A nanobody against a Terasakiella response regulator

An arginine projects from a helix of the target, a response regulator transcription factor from Terasakiella sp. A23, with an isoleucine and a leucine on either side. It offers a binder both a positive tip and a long hydrocarbon stem. The structures and binding effects described here may be plausible, but all are computed rather than measured.

The target sequence: MIRPRILIVEDTQSIRMMAASIVETLGGKVVGVANDGIEAEEKFLKHKPDLTLLDIEMPNRNGIDTLSTLLNIQGDAKIVMLTAVGDISVAERCIRLGACGYLMKDFQSPEFKDGLKQLLDTA

The starting nanobody: QVQLQESGGGLVQPGGSLRLSCAASGSIGSNYVLGWYRQAPGKQRELVAAISSSGDAEYADSVKGRFTISRDNAKNTVYLQMNSLKPEDTAVYYCTAHDLIRFVRYWGQGTQVTVSS

The two are predicted to dock like this:
């Protein structure tokens, strides 16, 4: 796959824009963005992304509920959780629930960029 | 590199029980989540259960209360106790090991479970 197609689900616009910029820089194509779980489901069905970046913490419908909804649509969906510092145990639970990975929302860190690049390359 | 070998599949009547086992070879540390997926004919592969090295487990809603996942870290083995089996549990069951450092999921070859009267 030359450019993996990426959906970004994040309620904070500045974070969403920053994640999208990094995805594009690293060779992914952002095909959709969503600010909550309801919009995420709609965009997931519409765009059929190769990889979904999903924020754990969202108002109205948390990231775990959204993860379950998307996996019910497509059981082999590749969903990477975005987590804040201190949420590692929740992110690891998401792996047990079927997420394929997680990344800390530290967009300036080399760990974030390296981890995202690896996930894009294997998407 | 991790190699996974499932066992314990077979034919069982509705309401019966089966216990699946999966032995992992190679180096497996505490950084692996072990689990089970299944795939029925014509369906997508779906998560059944997964368990951390500390014993924290998650289950698909369709199997909660009927299936129990457990793990023996000394033997690098994960088990799935399947009780109250239903025809809709018929599938190939795949063992998985998910590396939490590299985010790579390894798959076994699968074992057939058939629930039929």
């Amino acid at each position: 796959m030359i450019r993996p197609r990426i959906l970004i689900v994040e309620d904070t616009q500045s974070i969403r824009m920053m994640a999208a910029s990094i995805v594009e820089t690293l060779g992914g194509k952002v095909v959709g963005v969503a600010n909550d779980g309801i919009e995420a489901e709609e965009k997931f069905l519409k765009h059929k992304p190769d990889l979904t970046l999903l924020d754990i913490e969202m108002p109205n419908r948390n990231g775990i509920d959204t993860l379950s909804t998307l996996l019910n649509i497509q059981g082999d969906a590749k969903i990477v959780m975005l987590t804040a510092v201190g949420d590692i145990s929740v992110a690891e639970r998401c792996i047990r629930l079927g997420a394929c990975g997680y990344l800390m929302k530290d967009f300036q860190s080399p760990e974030f960029k390296d981890g995202l690049k690896q996930l894009l390359d294997t998407a | 590199q991790v190699q996974l070998q499932e066992s314990g599949g077979g034919l069982v009547q509705p309401g019966g029980s089966l216990r699946l086992s999966c032995a992992a070879s190679g180096s497996i540390g505490s950084n692996y989540v072990l689990g089970w997926y299944r795939q029925a004919p014509g369906k997508q592969r779906e998560l059944v259960a997964a368990i951390s090295s500390s014993g924290d487990a998650e289950y698909a809603d369709s199997v909660k209360g009927r299936f129990t996942i457990s793990r023996d870290n000394a033997k690098n083995t994960v088990y799935l106790q399947m009780n109250s089996l239903k025809p809709e549990d018929t599938a190939v069951y795949y063992c998985t090991a998910h590396d939490l450092i590299r985010f790579v999921r390894y798959w076994g070859q699968g074992t057939q479970v058939t629930v039929s009267s």

Numbering runs sequentially along each chain, without an antibody scheme. The binder's Val33 and Ala50 rest against that arginine, target Arg96, while its CDR3 loop reaches from target Ile95 to Leu119. Each variant is compared with the reference, the best design so far.

What happens with the binder edits Ala50Lys, Asp56Ser and Phe103Met? Predicted affinity falls sharply, and the variant cannot be placed reliably. Lysine brings positive charge to a CDR2 position beside target Arg96, which may repel it. Methionine also replaces the CDR3 ring that lay against target Gly101, Tyr102 and Leu119.

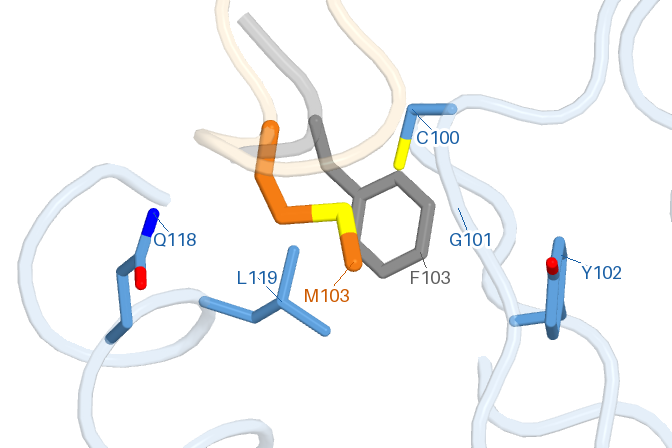
Phe103Met is overlaid on the reference pose near target Tyr102 and Leu119, with the old side chain gray, the new one orange and target residues blue. Only one of the repeated predictions is pictured each time, with dashes for its possible hydrogen bonds; the text follows the consensus of the predictions, so the two can differ.

How do Ala50Gln, Asp56Asn and Leu100Phe fare? They are strongly disfavored by the calculation, with no dependable pose. Glutamine is neutral, so bulk at binder position 50 could matter as well as charge. Phenylalanine, though, may equally crowd target Ile95, which the leucine touched.

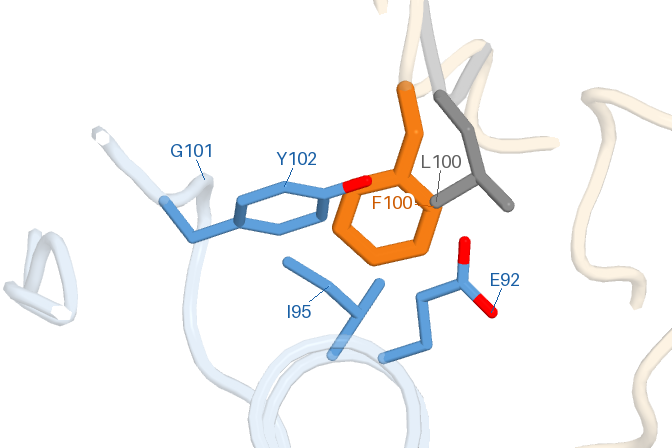
Leu100Phe is overlaid on the reference pose near target Glu92 and Ile95.

What about Ile51Phe, Leu100Gly and Arg102Lys? The modelled interaction gets much weaker and its geometry uncertain. Glycine removes the side chain that met target Ile95 and makes CDR3 more flexible, a plausible cost. Binder Ile51 only grazed the target, and Arg102 bonded to target Gln118 through its backbone.

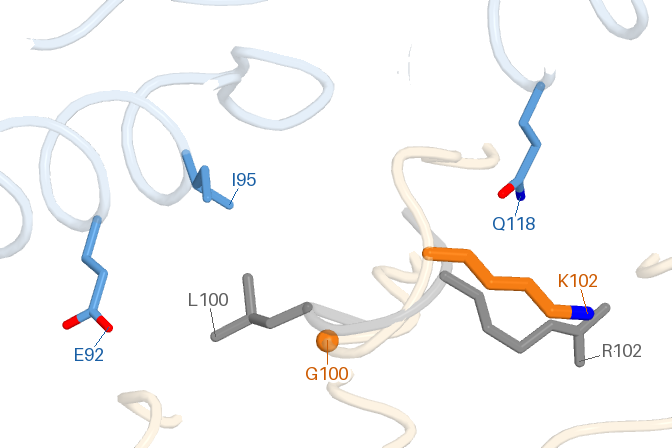
Arg102Lys and Leu100Gly are shown with target Glu92, Ile95 and Gln118.

What follows from Tyr32Ile, Glu58Asn and His98Gln? The set is predicted to be very damaging. Binder Glu58 had a salt bridge to target Arg93 and touched Leu97; neutral asparagine loses both, though it hydrogen-bonds to the Arg96 backbone. Glutamine keeps the histidine's bond to the target Cys100 backbone but loses its packing there. Position 32 makes no lasting contact either way, so the lost charge pair is a reasonable suspect.

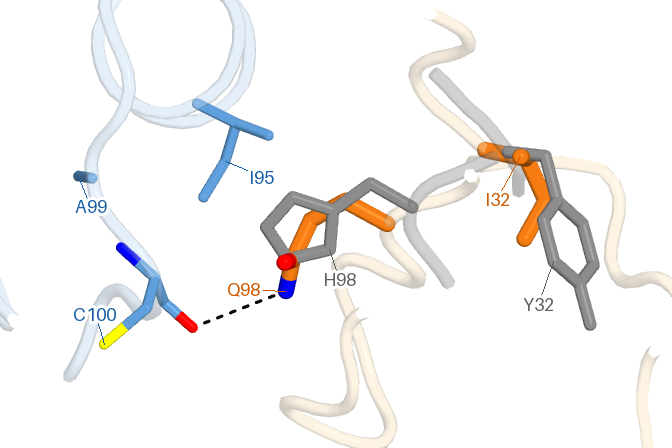
His98Gln and Tyr32Ile are shown with target Ile95, Ala99 and Cys100.

Where do Glu58Asp, Leu100Ile and Phe103Leu lead? Predicted affinity rises, and this variant becomes the reference. The shorter acid forms its salt bridge with target Arg96 instead of Arg93. Binder Ile100 reaches target Ile88 and Glu92 as well as Ile95, while binder Leu103 keeps to target Tyr102 and Leu119 and adds a backbone bond to Gln118. Binder Ser52 now hydrogen-bonds to Arg96, as Asp56 lets go. A closer fit along the helix may explain the gain, but no edit is isolated.

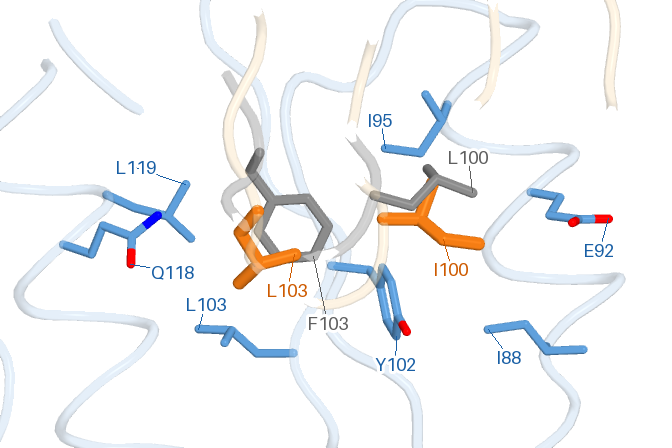
Phe103Leu and Leu100Ile are shown with target Ile88, Ile95, Tyr102 and Leu119.

What do Asp58Arg, Leu103Phe and Val104Arg do? The calculation weighs heavily against them and finds no trustworthy pose. Reversing the charge at binder position 58 puts an arginine where an acid paired with target Arg96, so repulsion seems likely. Val104 had only skimmed target Gln118.

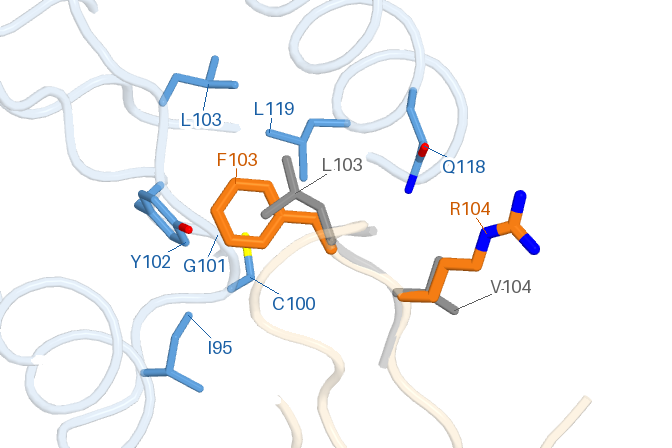
Leu103Phe and Val104Arg are overlaid on the reference pose near target Tyr102, Gln118 and Leu119.

And Val33Tyr, Asp56Tyr and Leu103Arg? Predicted affinity drops steeply, leaving the placement unresolved. In CDR1, the compact valine sat against target Glu92, Ile95 and Arg96, where tyrosine may not fit. Arginine brings charge to the largely nonpolar surface of target Tyr102 and Leu119.

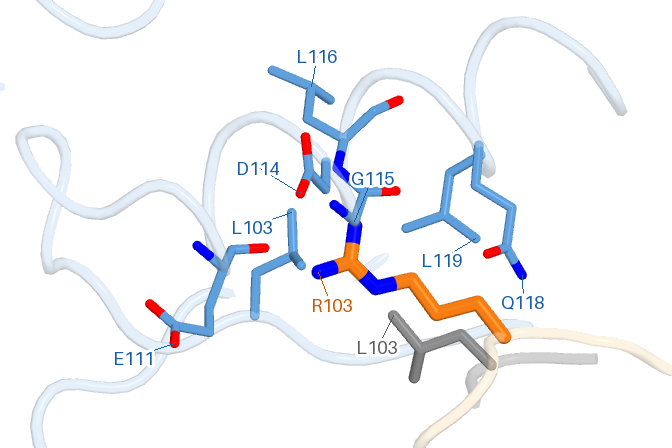
Leu103Arg is overlaid on the reference pose near target Gly115, Gln118 and Leu119.

What comes of Ser30Asp, Val33Ile and Ile51Val? The modelled interaction becomes far weaker. Binder Ile33 keeps target Ile95 and Arg96 but loses Glu92, which Asp30 may repel; position 51 stays marginal. The bond from binder Ser52 to Arg96 disappears, as do CDR3 contacts with target Ile88 and Gln118, suggesting that small edits can shift the whole fit.

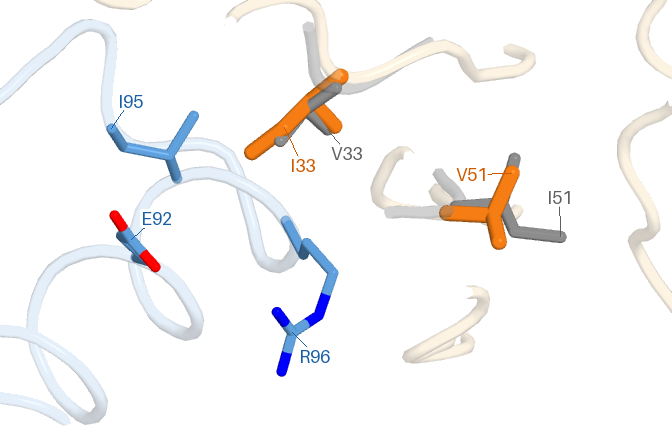
Val33Ile and Ile51Val are shown with target Glu92, Ile95 and Arg96.

How does CDR3 respond to Ile101Arg, Arg102Lys and Leu103Phe? The combination is predicted to be advantageous and is carried forward as the reference. Binder Arg101 has no stable contact, and Lys102 gives up the backbone bond to target Gln118. The restored phenylalanine, however, spreads across target Gly101, Leu103, Gly115, Gln118 and Leu119; glycines leave room for a flat ring to lie close. Binder Arg105 gains a bond to the target Ile95 backbone, and framework Gln44 one to that of Ile73, although some other contacts lapse. The starting design also had this ring, so its context probably matters.

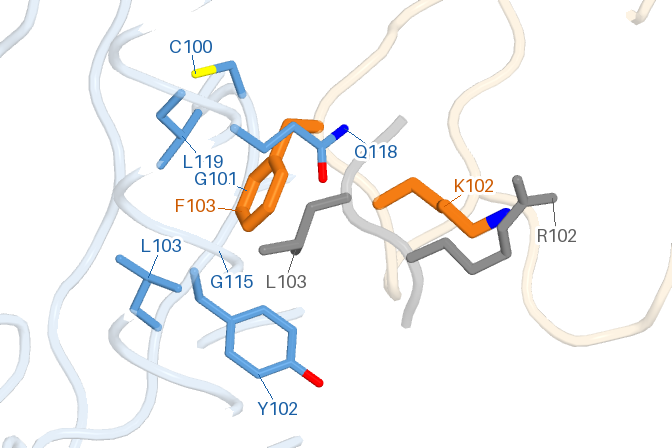
Leu103Phe and Arg102Lys are shown with target Gly101, Leu103, Gly115 and Leu119.

What is the effect of Ser52Tyr, Asp56Asn and Phe103Tyr? They are predicted to be highly damaging, and no pose is convincing. A large ring replaces the serine that bonded to target Arg96, and the added hydroxyl at binder position 103 may lack a partner near target Leu119.

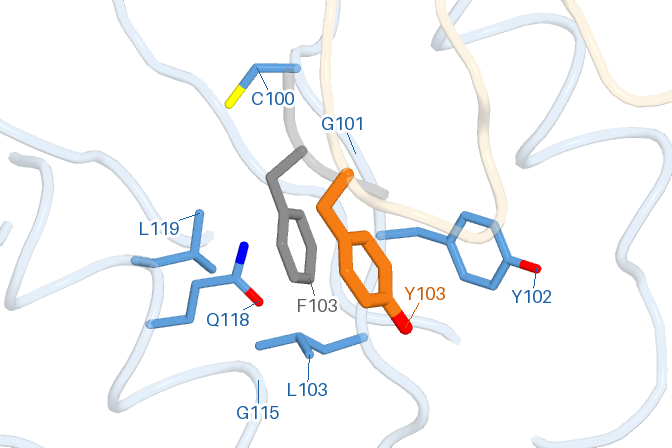
Phe103Tyr is overlaid on the reference pose near target Leu103, Gly115 and Leu119.

What of Ala50Ile, Ser52Asn and Asp56Glu, all in CDR2? Predicted affinity falls a long way, with no settled pose. Each edit enlarges a side chain near target Arg96, which plausibly crowds the arginine and disturbs its hydrogen bond.

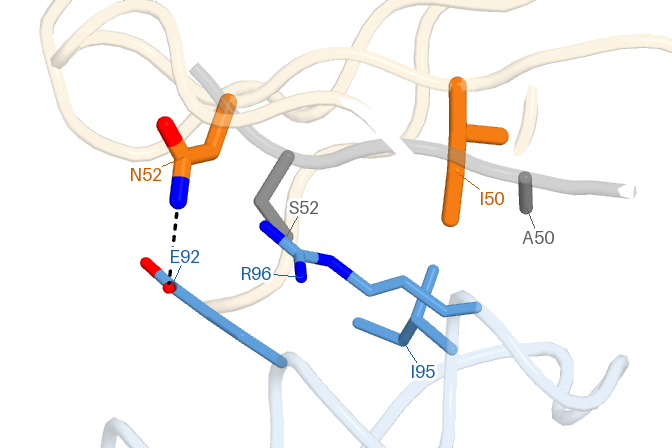
Ser52Asn and Ala50Ile are shown with target Glu92, Ile95 and Arg96.

How are Asp56Asn, Asp58Arg and Phe103Trp received? They are heavily disfavored by the calculation, which cannot position the binder securely. In this reference, binder Asp58 pairs with both target Arg93 and Arg96, so arginine would face like charges. Tryptophan may also outgrow the phenylalanine's space.

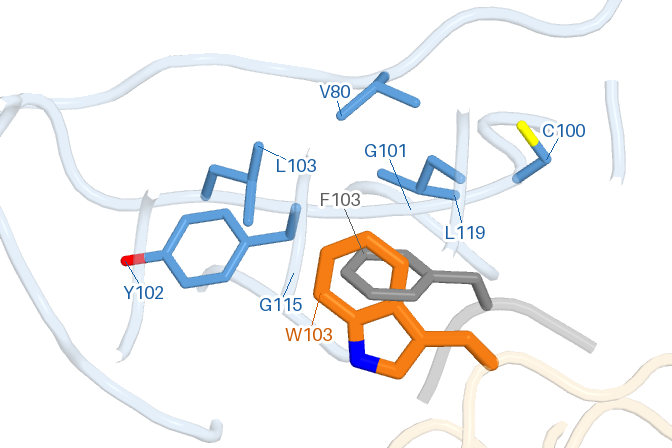
Phe103Trp is shown with target Gly101, Leu103, Gly115 and Leu119.

What do Ile51Tyr, Asp56Glu and Arg105Ser bring? The modelled interaction weakens greatly and the pose is doubtful. Binder Arg105 lay against target Gly98 and bonded to the backbones of Ile95 and Ala99, which serine is probably too short to reach. The other positions made only glancing contact with target Arg96.

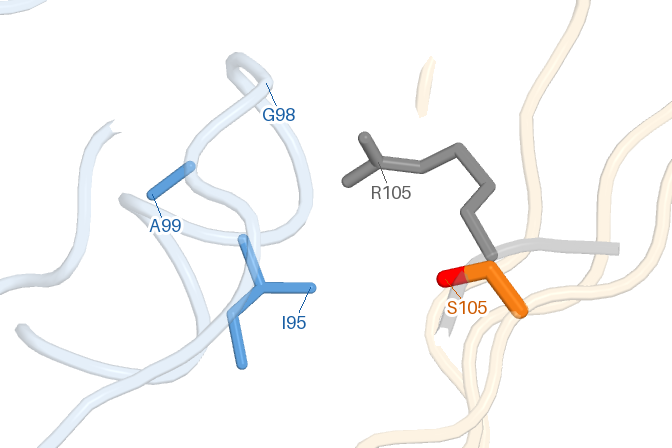
Arg105Ser is overlaid on the reference pose near target Ile95, Gly98 and Ala99.

How about Asp56Trp, Lys102Thr and Arg105Asn? Predicted affinity again falls steeply, without a reliable pose. Asparagine can donate hydrogen bonds but lacks arginine's reach and charge, both useful at the carbonyls ending a helix. Binder Asp56 and Lys102 were peripheral, so their contacts explain little.

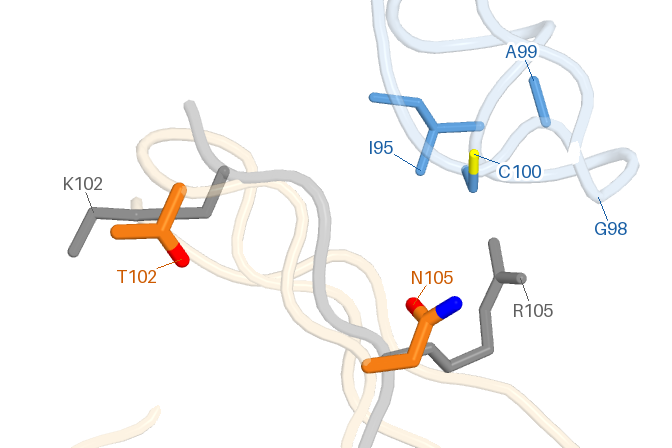
Arg105Asn and Lys102Thr are overlaid on the reference pose near target Ile95, Ala99 and Cys100.

What results from Val33Asp, Ser52Phe and Asp58Tyr? The calculation strongly disfavors them and leaves the binding mode unclear. Aspartate puts charge against nonpolar target Ile95, phenylalanine cannot make serine's bond to Arg96, and tyrosine cannot form the salt bridges. Any of these could be responsible.

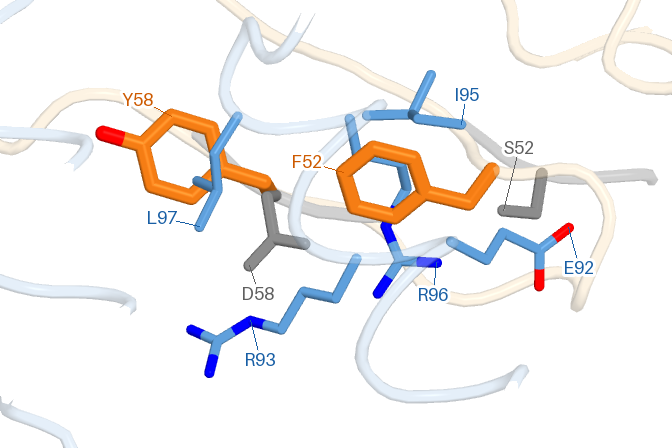
Asp58Tyr and Ser52Phe are overlaid on the reference pose near target Arg93, Arg96 and Leu97.

Where do Asp58Gln, Phe103Asn and Arg105Tyr leave the design? The modelled interaction is much weaker, with no credible pose. The binder loses its acid facing the target arginines, its ring against target Leu119 and its long donor to the target backbone, and their costs cannot be separated.

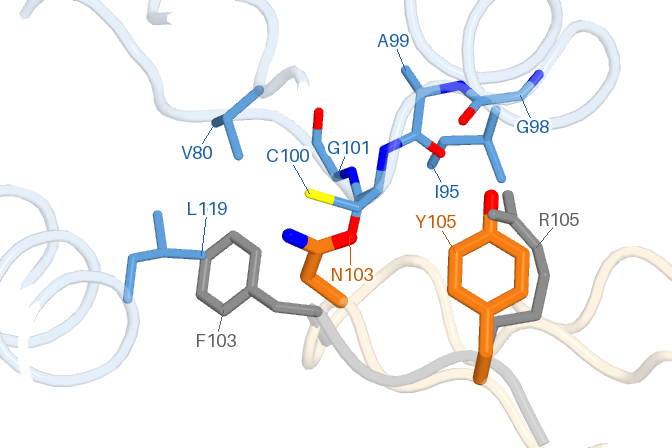
Phe103Asn and Arg105Tyr are overlaid on the reference pose near target Ile95, Ala99 and Leu119.

The best design is therefore the reference carrying Glu58Asp, Leu100Ile, Ile101Arg and Arg102Lys, with Phe103 restored. It is predicted to bind far better than the start, through a confidently modelled interface.

Its sequence: QVQLQESGGGLVQPGGSLRLSCAASGSIGSNYVLGWYRQAPGKQRELVAAISSSGDADYADSVKGRFTISRDNAKNTVYLQMNSLKPEDTAVYYCTAHDIRKFVRYWGQGTQVTVSS

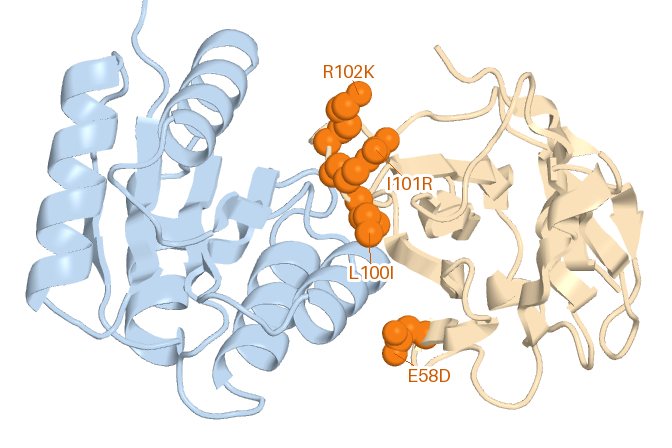
The final complex shows the target in pale blue, the binder in pale orange and side chains that differ from the start as orange spheres.

What does this target want? Since the edits came in groups, preferences at single positions remain inferences. Around target Arg93 and Arg96, the predictions favor a short acid at binder position 58, with small Ala50 and Ser52 alongside. They favor binder Val33 and Ile100 against target Ile95, framework Leu47 against target Leu97, and binder Phe103 on the patch around target Gly115 and Leu119. Binder Gln44, His98 and Arg105 supply hydrogen bonds to exposed target backbone. The predictions argue against bulk or positive charge beside target Arg96, polar or larger replacements for binder Phe103, and giving up the long donor at binder position 105.